The starting design was a helical minibinder of 75 residues, modelled with its second and third helices lying against a loop-rich surface of bacterial mannose-1-phosphate guanylyltransferase 1. No measurements enter this account: every structure and outcome was computed.

Target sequence: MREPVQRVAKPWGHELLIAHTESYVGKILVIEPGEALSLQLHRVKDETFHVVRGEIELVVEEEGVLVAQPLRPGESYRVPAGTRHRMIAGPEGCELFEVSTPHLEDVVRLEDRYGRS

Starting binder sequence: MNEAVRRRFEEFLAYIGRPDADPDRARSLADDFFDEVDRAQERGELSRAEATRLKERGAEIHREAVREMRRRLAQ

Here is the predicted structure of the unmutated complex.
Amino acid sequence: MREPVQRVAKPWGHELLIAHTESYVGKILVIEPGEALSLQLHRVKDETFHVVRGEIELVVEEEGVLVAQPLRPGESYRVPAGTRHRMIAGPEGCELFEVSTPHLEDVVRLEDRYGRS
Amino acid sequence: MNEAVRRRFEEFLAYIGRPDADPDRARSLADDFFDEVDRAQERGELSRAEATRLKERGAEIHREAVREMRRRLAQ
């Protein structure tokens, strides 16, 4: 069954929704150079990011502490539900593949003291 | 235009026009606008096509604004 790919504009670039079933979602995130996502968590969504192109800085909660680390092409990171995370594109931008549980609108944006004011 | 969507759009436009506008704050305000468009679509107040057009417009404006901010900061 052919599935149409839906492009969804975002401030930081765009997403391609390539799969959405009752069991899973697959997306490609295209993040423009110098762009970043907000610090956020998901209440129920469990997701894995895989870097296809470019490099990102992943700020992610590990054992209650935000840890910054690079992810490079070929690397993956699982973000379980409730885990604070933020992705920052490197100087050439990046493309990520995301697989997740089917929760498209499950985003809680978290602002640092300087971010949303 | 939906009132809440219009308010978020105006807040975003007003901020990015500032000479001291900062990319992180601009993204936060753009996120607020995009989230409001999504909520309005969910409530049936915008069609899918209308929501798509608003988000594409917002993305174009945001990209131009961030490029200008970076040009200023690089000087």

Binder residues A30, F34 and H62 gathered around target P11, with H62 hydrogen-bonded to its backbone. On helix 2, D24 formed a salt bridge with target R86, R27 with target E35, and both D31 and D35 with target R109, while E42 lay near the similarly charged target E105. On helix 3, E56 paired with target R7, and R70 hydrogen-bonded to the backbone of target G34. Each candidate was built on the best design so far, called the reference, and compared with it. All replacements were in the binder.

The first candidate combined A30P, E56N and H62W, and the prediction was that binding weakened greatly. The binder could not be placed reliably on the target. Proline can disrupt a helix, asparagine lacks the charge that paired with target R7, and tryptophan might crowd target P11, so any of the three could have contributed.

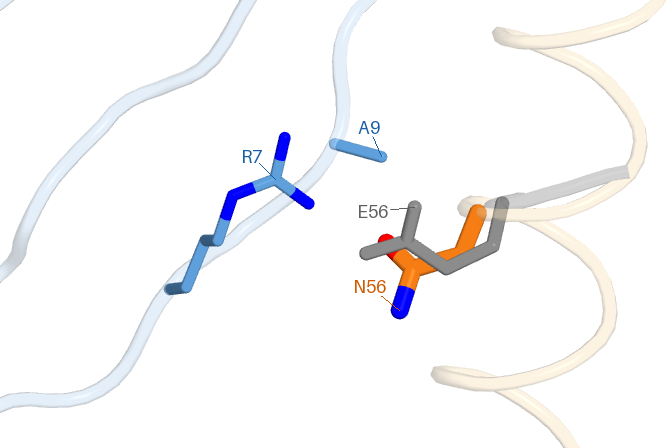
E56N is overlaid on the reference pose near target R7 and A9, with the old side chain gray, the new one orange and target residues blue. Here and below, any dashes link polar atoms that lie close in one sampled model; a bond that most other predictions lack is treated as absent in the text.

Engagement of the target by the A30R, E56D and V66D candidate was predicted to wane sharply. Again no dependable binding arrangement emerged. A long, charged side chain replaced the alanine against target P11, the acid facing target R7 became shorter, and a new acid appeared near target E35. Crowding and repulsion were both plausible, but could not be separated.

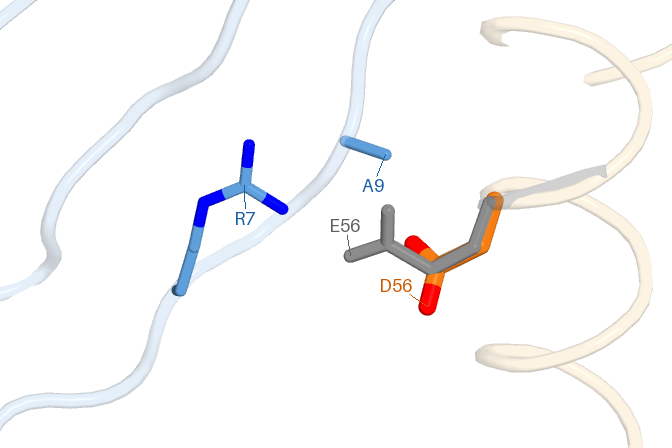
E56D is superimposed on the reference pose beside target R7 and A9.

For predicted binding, R63L was beneficial. The arginine on helix 3 had made no lasting contact, whereas leucine nestled against target W12, E32 and E35, probably burying nonpolar surface. Binder R67 gained a salt bridge to target E32, and binder D22 and D24 met target Y114. The D24 bridge to target R86 and the R27 hydrogen bond to target A36 were lost. This candidate became the reference.

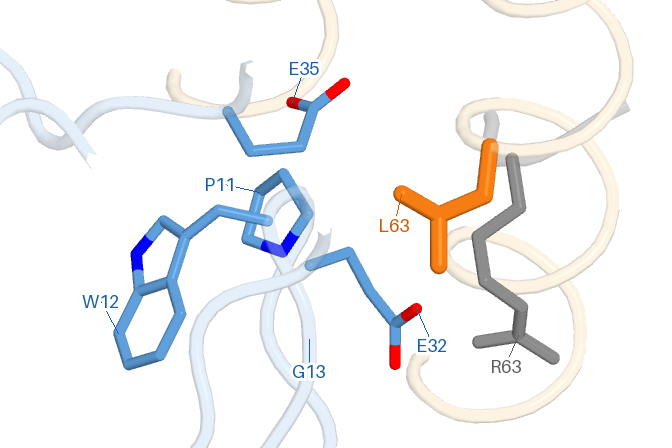
R63L is shown among target P11, W12, G13, E32 and E35.

Versus the reference, the candidate with L29I, D32T and H62S was predicted to be the weaker binder. Position 29 stayed off the interface, and serine retained the contact and backbone hydrogen bond with target P11. Threonine gave up the D32 salt bridge to target R116, which also lost its hydrogen bond from binder S28. Those losses may have mattered, although no replacement was tested alone.

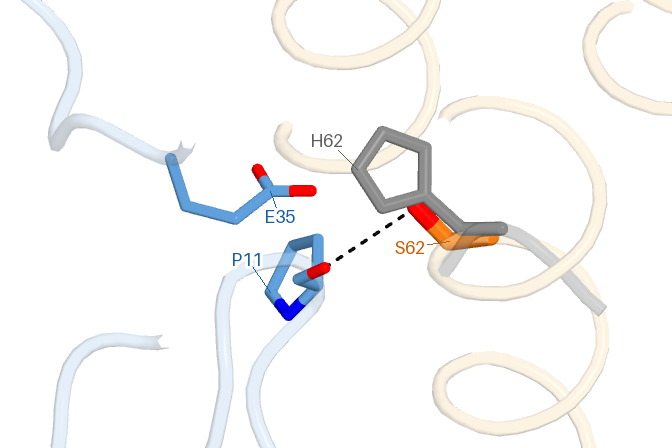
H62S appears next to target P11 and E35.

The modelled complex bearing S28I was about as tight as that of the reference. On helix 2, a hydrogen bond to target R116 gave way to isoleucine resting against target E111. Binder R27 also paired with E111, while contacts with target Y114 disappeared. Gains and losses seemingly balanced, and the reference stayed in place.

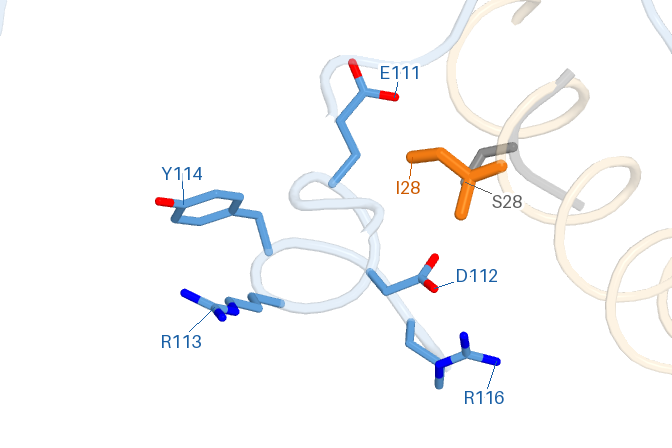
S28I is drawn with target E111, D112, R113, Y114 and R116.

Together, D24S, R27M and D32P were expected to weaken binding severely. The binder adopted a different pose, with M27 against target V44, position 24 no longer on target Y114, and position 32 no longer paired with target R116. Removing these charges or putting proline within helix 2 could each have unsettled the original fit.

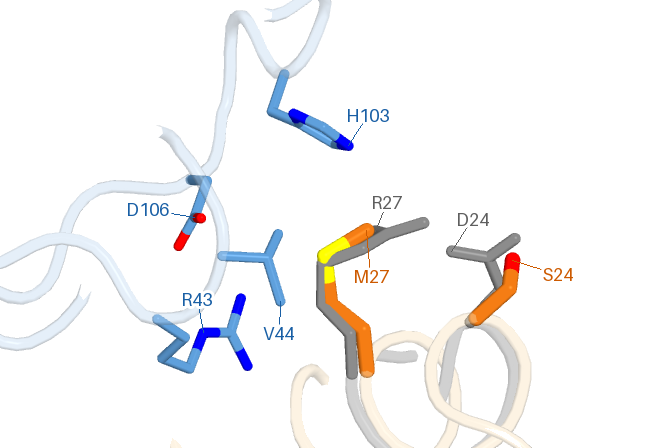
R27M and D24S are shown near target R43, V44, H103 and D106, with the old binder overlaid on the new pose.

With R70W, computed engagement of the target fell steeply. The arginine on helix 3 had both hydrogen-bonded to the backbone of target G34 and formed a salt bridge with target E35. With tryptophan there was no trustworthy placement, suggesting that this loop favored a flexible, positive side chain over a rigid aromatic one.

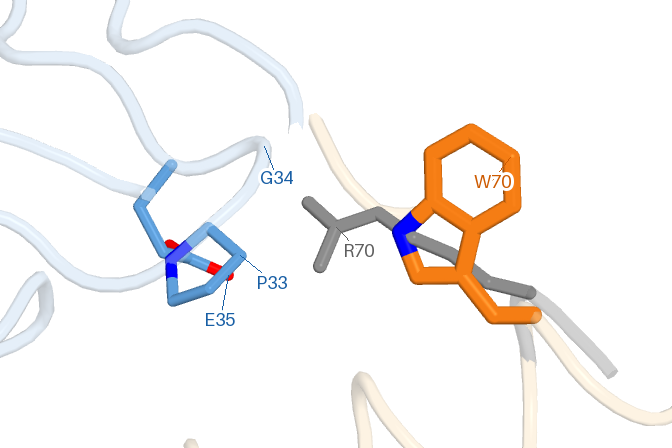
R70W is laid onto the reference pose by target P33, G34 and E35.

For modelled binding, D35N was highly detrimental. Asparagine is nearly the size of aspartate but uncharged, and the salt bridge to target R109 dwindled to a glancing contact. Binder D31 also lost its packing against R109, as did binder A30 against target P11. New polar contacts elsewhere did not compensate, pointing to the importance of the negative charge at 35.

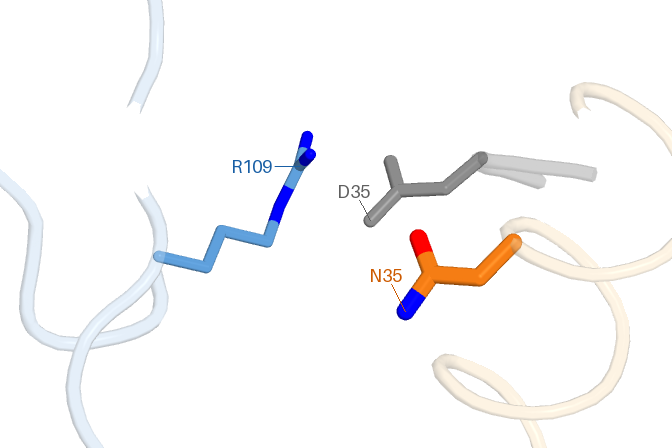
D35N is shown facing target R109.

Against the reference, the L29H and F34W candidate was predicted to be a far weaker binder. Position 29 still made no stable contact. Tryptophan covered target A9, K10 and P11 as phenylalanine had, and added a hydrogen bond to the A9 backbone, so the local contacts did not explain the drop. Farther away, binder D22 and D24 left target Y114, and binder S28 lost its bond to target R116.

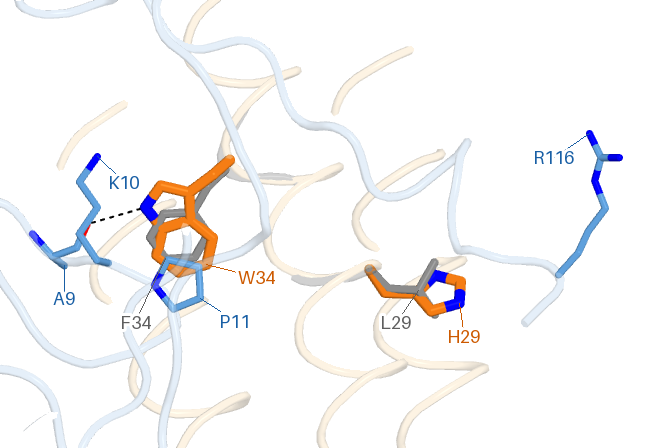
F34W and L29H appear with target A9, K10, P11 and R116.

The complex bearing L63T was computed to be looser than that of the reference. Leucine had lain against target W12, E32 and E35, but the smaller, polar threonine only brushed target P11 and E35. Salt bridges from binder R67 and R70 also disappeared. Since leucine outperformed both arginine and threonine, a sizeable hydrophobic side chain appeared to suit this spot.

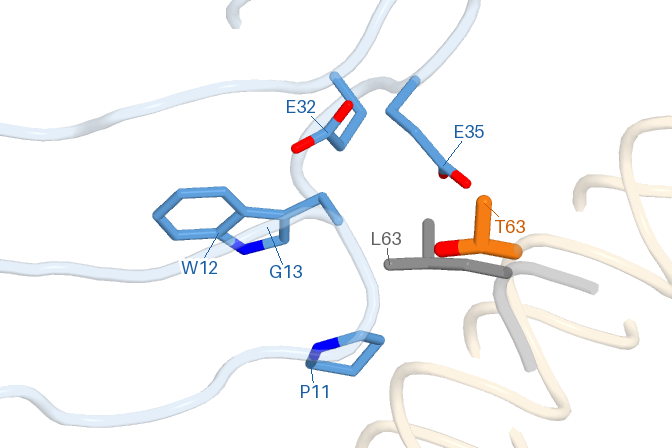
L63T is drawn amid target P11, W12, G13, E32 and E35.

For E56K, the prediction was much weaker binding, and no reliable pose was found. In the reference, this helix 3 glutamate merely grazed target A9, which offered little explanation. It had paired with target R7 in the starting design, however, so lysine may have been repelled by that nearby positive charge.

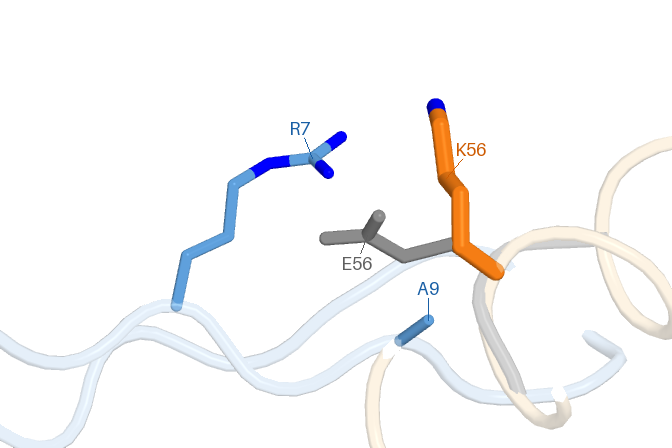
E56K is overlaid on the reference pose near target R7 and A9.

Predicted engagement by the R27Y candidate dropped markedly. The arginine had sat close to target R86, a like charge. Tyrosine removed that pairing and spread across target P11, W12, A36, L37 and S38, but binder D22 lost target Y114 and binder S28 lost its bond to target R116. The ring may have shifted helix 2 unfavorably despite its broader contact.

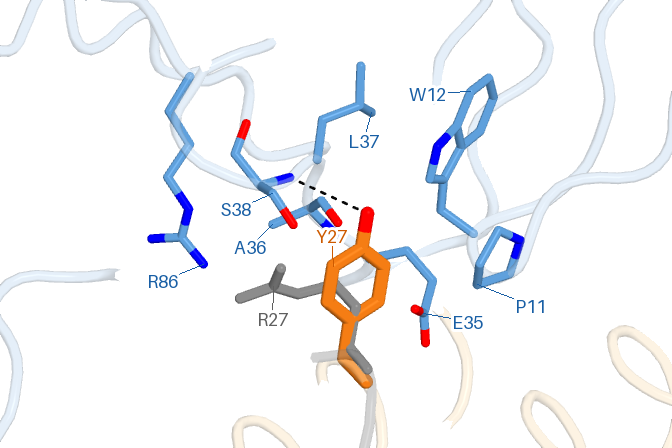
R27Y is shown with target P11, W12, E35, A36, L37, S38 and R86.

For computed binding, the pair E42R and R48E was roughly neutral. Arginine at 42 turned a close approach of two acids into a salt bridge with target E105, while position 48 only skimmed target Q6 before and after. Either the bridge added little or R48E offset it. The pair was not retained.

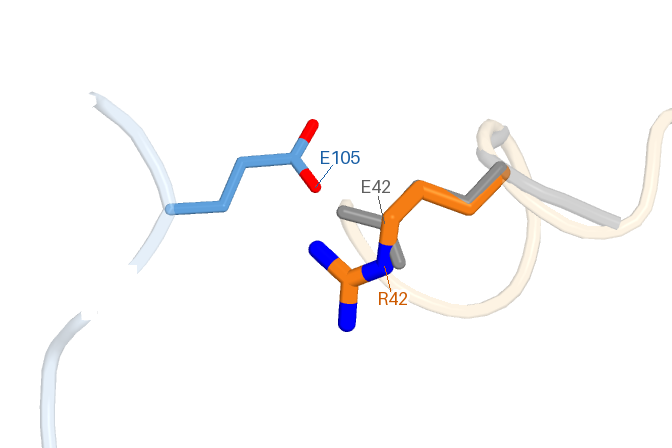
E42R appears opposite target E105.

Compared with the reference, the S28A, F34Y and E42A candidate was expected to bind far more weakly, and its position on the target was uncertain. The alanines removed a hydrogen-bonding group near target R116 and an acid near target E105. Tyrosine added a hydroxyl to the ring covering target A9, K10 and P11, where it may have fitted poorly, though its effect was not isolated.

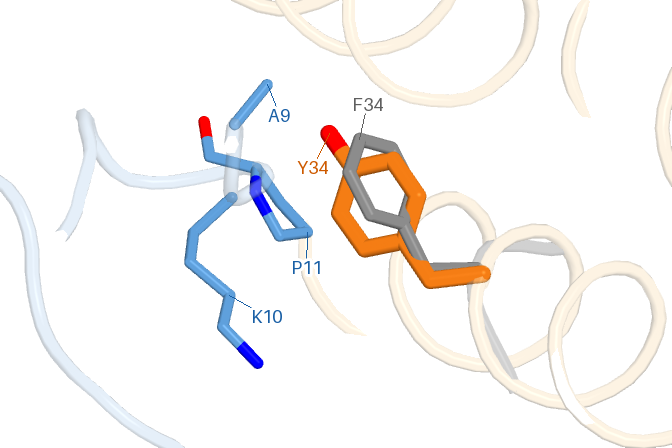
F34Y is superimposed on the reference pose at target A9, K10 and P11.

The complex bearing S28I, E42R and E60R was predicted to be tighter. I28 lay against target E111 and R113, R42 bridged to target E105, and binder R27 paired with target E111, while contacts with target Y114 and R116 were lost. R60 made no persistent contact. Neither S28I alone nor E42R alongside R48E had helped, so the gain could not be assigned to one replacement. All three joined R63L in the new reference.

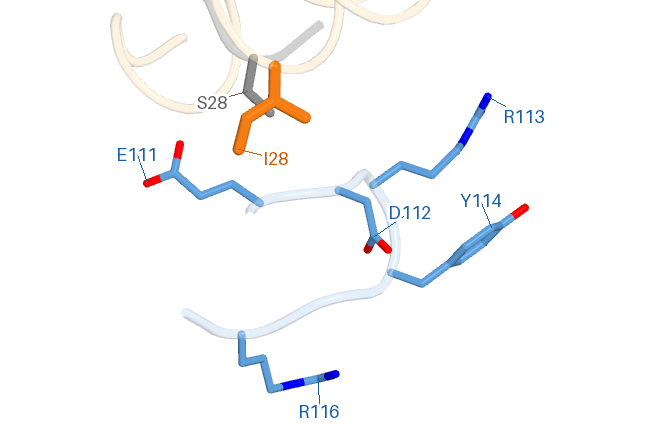
S28I is shown beside target E111, D112, R113, Y114 and R116.

E56D on its own was expected to leave binding about unchanged, and it was not adopted. In this reference, glutamate bridged to target R7 and rested on target A9, whereas the shorter aspartate only brushed A9. Taken with E56K, this suggested that avoiding a positive charge here mattered more than making the salt bridge.

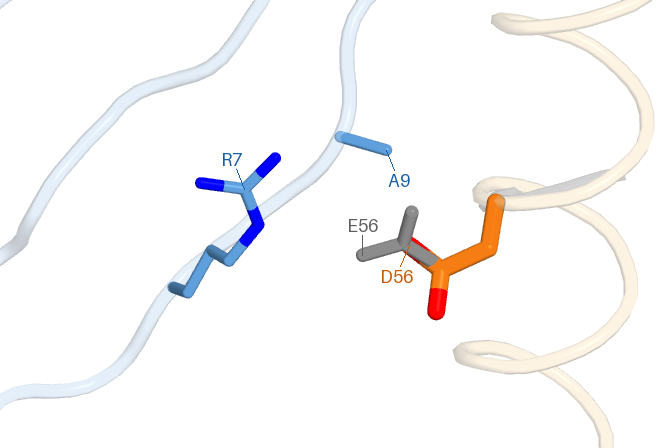
E56D is drawn near target R7 and A9.

Modelled engagement by the R67I candidate waned drastically, leaving no credible pose. This helix 3 arginine had no consistent target contact in the reference, so the contacts did not account for the loss. Its earlier pairing with target E32 hinted that a positive charge near that acid could be useful even without a fixed partner.

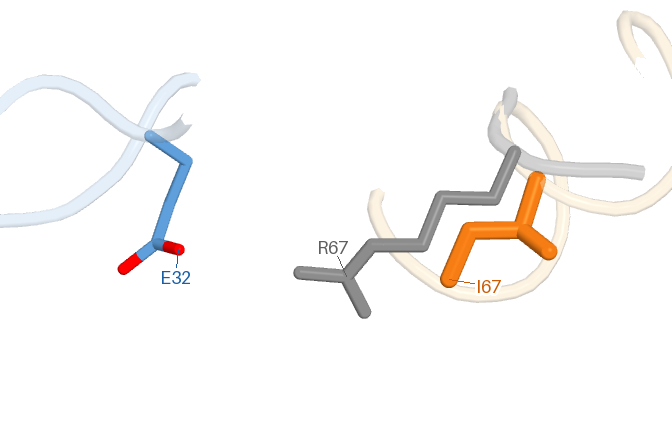
R67I is laid onto the reference pose near target E32.

Versus the reference, the R25D and V66A candidate was predicted to be the stronger binder. R25 had grazed target R113, whereas D25 settled against target R116, and an acid plausibly suited this arginine-rich stretch. Position 66 remained in marginal contact with target E35. Binder D24 regained its bridge to target R86 and binder R70 added contacts with target P33 and G34, although binder E56 lost its bridge to target R7. Both replacements were carried forward, their separate contributions unknown.

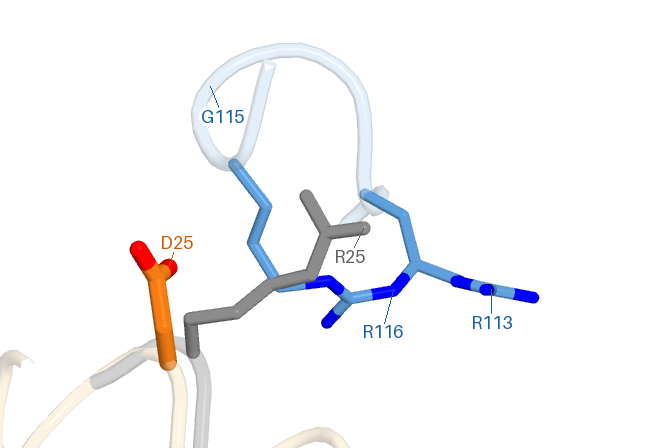
R25D appears with target R113, G115 and R116.

The complex bearing I28V and A30Y was computed to be much looser. Valine lost the close fit of isoleucine against target E111 and R113, while tyrosine kept contact with target P11 but added considerable bulk. Binder R27 took up new contacts, and salt bridges from binder E11 to target R113 and binder D24 to target R86 were lost. Either replacement could have displaced helix 2.

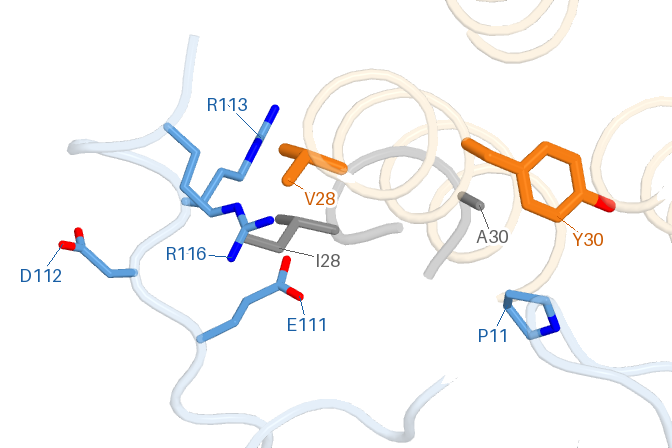
I28V and A30Y are shown with target P11, E111, D112, R113 and R116.

The best design overall carried R25D, S28I, E42R, E60R, R63L and V66A. It was predicted to bind far better than the starting design, and its interface was modelled with confidence.

Final binder sequence: MNEAVRRRFEEFLAYIGRPDADPDDARILADDFFDEVDRAQRRGELSRAEATRLKERGARIHLEAAREMRRRLAQ

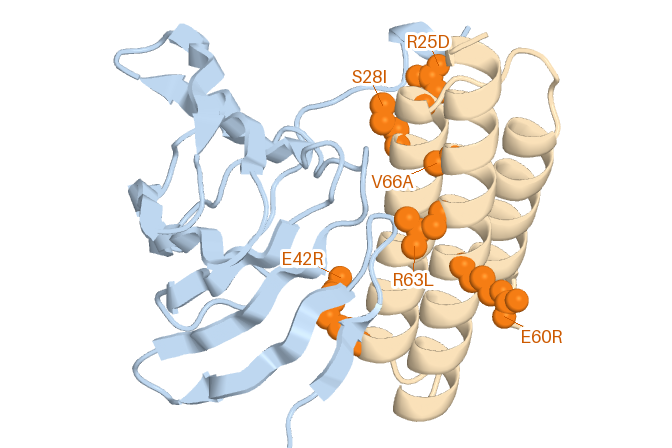
The whole final complex is shown with the target pale blue, the binder pale orange and side chains that differ from the start as orange spheres.

The predictions favored a close fit around target P11 and W12, supplied by a small A30, aromatic F34, hydrogen-bonding H62 and hydrophobic L63 on the binder. Around that core they favored complementary charges: binder D31 and D35 for target R109, and binder R70 for target E35 and the neighboring backbone. Single replacements gave the clearest support to D35, L63 and R70, and to keeping arginine at 27 and 67. Binder D25, I28 and R42 met the target at R116, E111 and E105 respectively, but improved the predictions only within combinations. Binder E11 and D24 completed the edge by pairing with target R113 and R86.

The predictions disfavored neutralizing binder position 35, lysine at 56, threonine or arginine at 63, isoleucine at 67, and the aromatic replacements at 27 and 70. Prolines in helix 2 and larger side chains at 30 or 34 appeared only in combinations that fared badly, so they also looked best avoided, though on less direct evidence.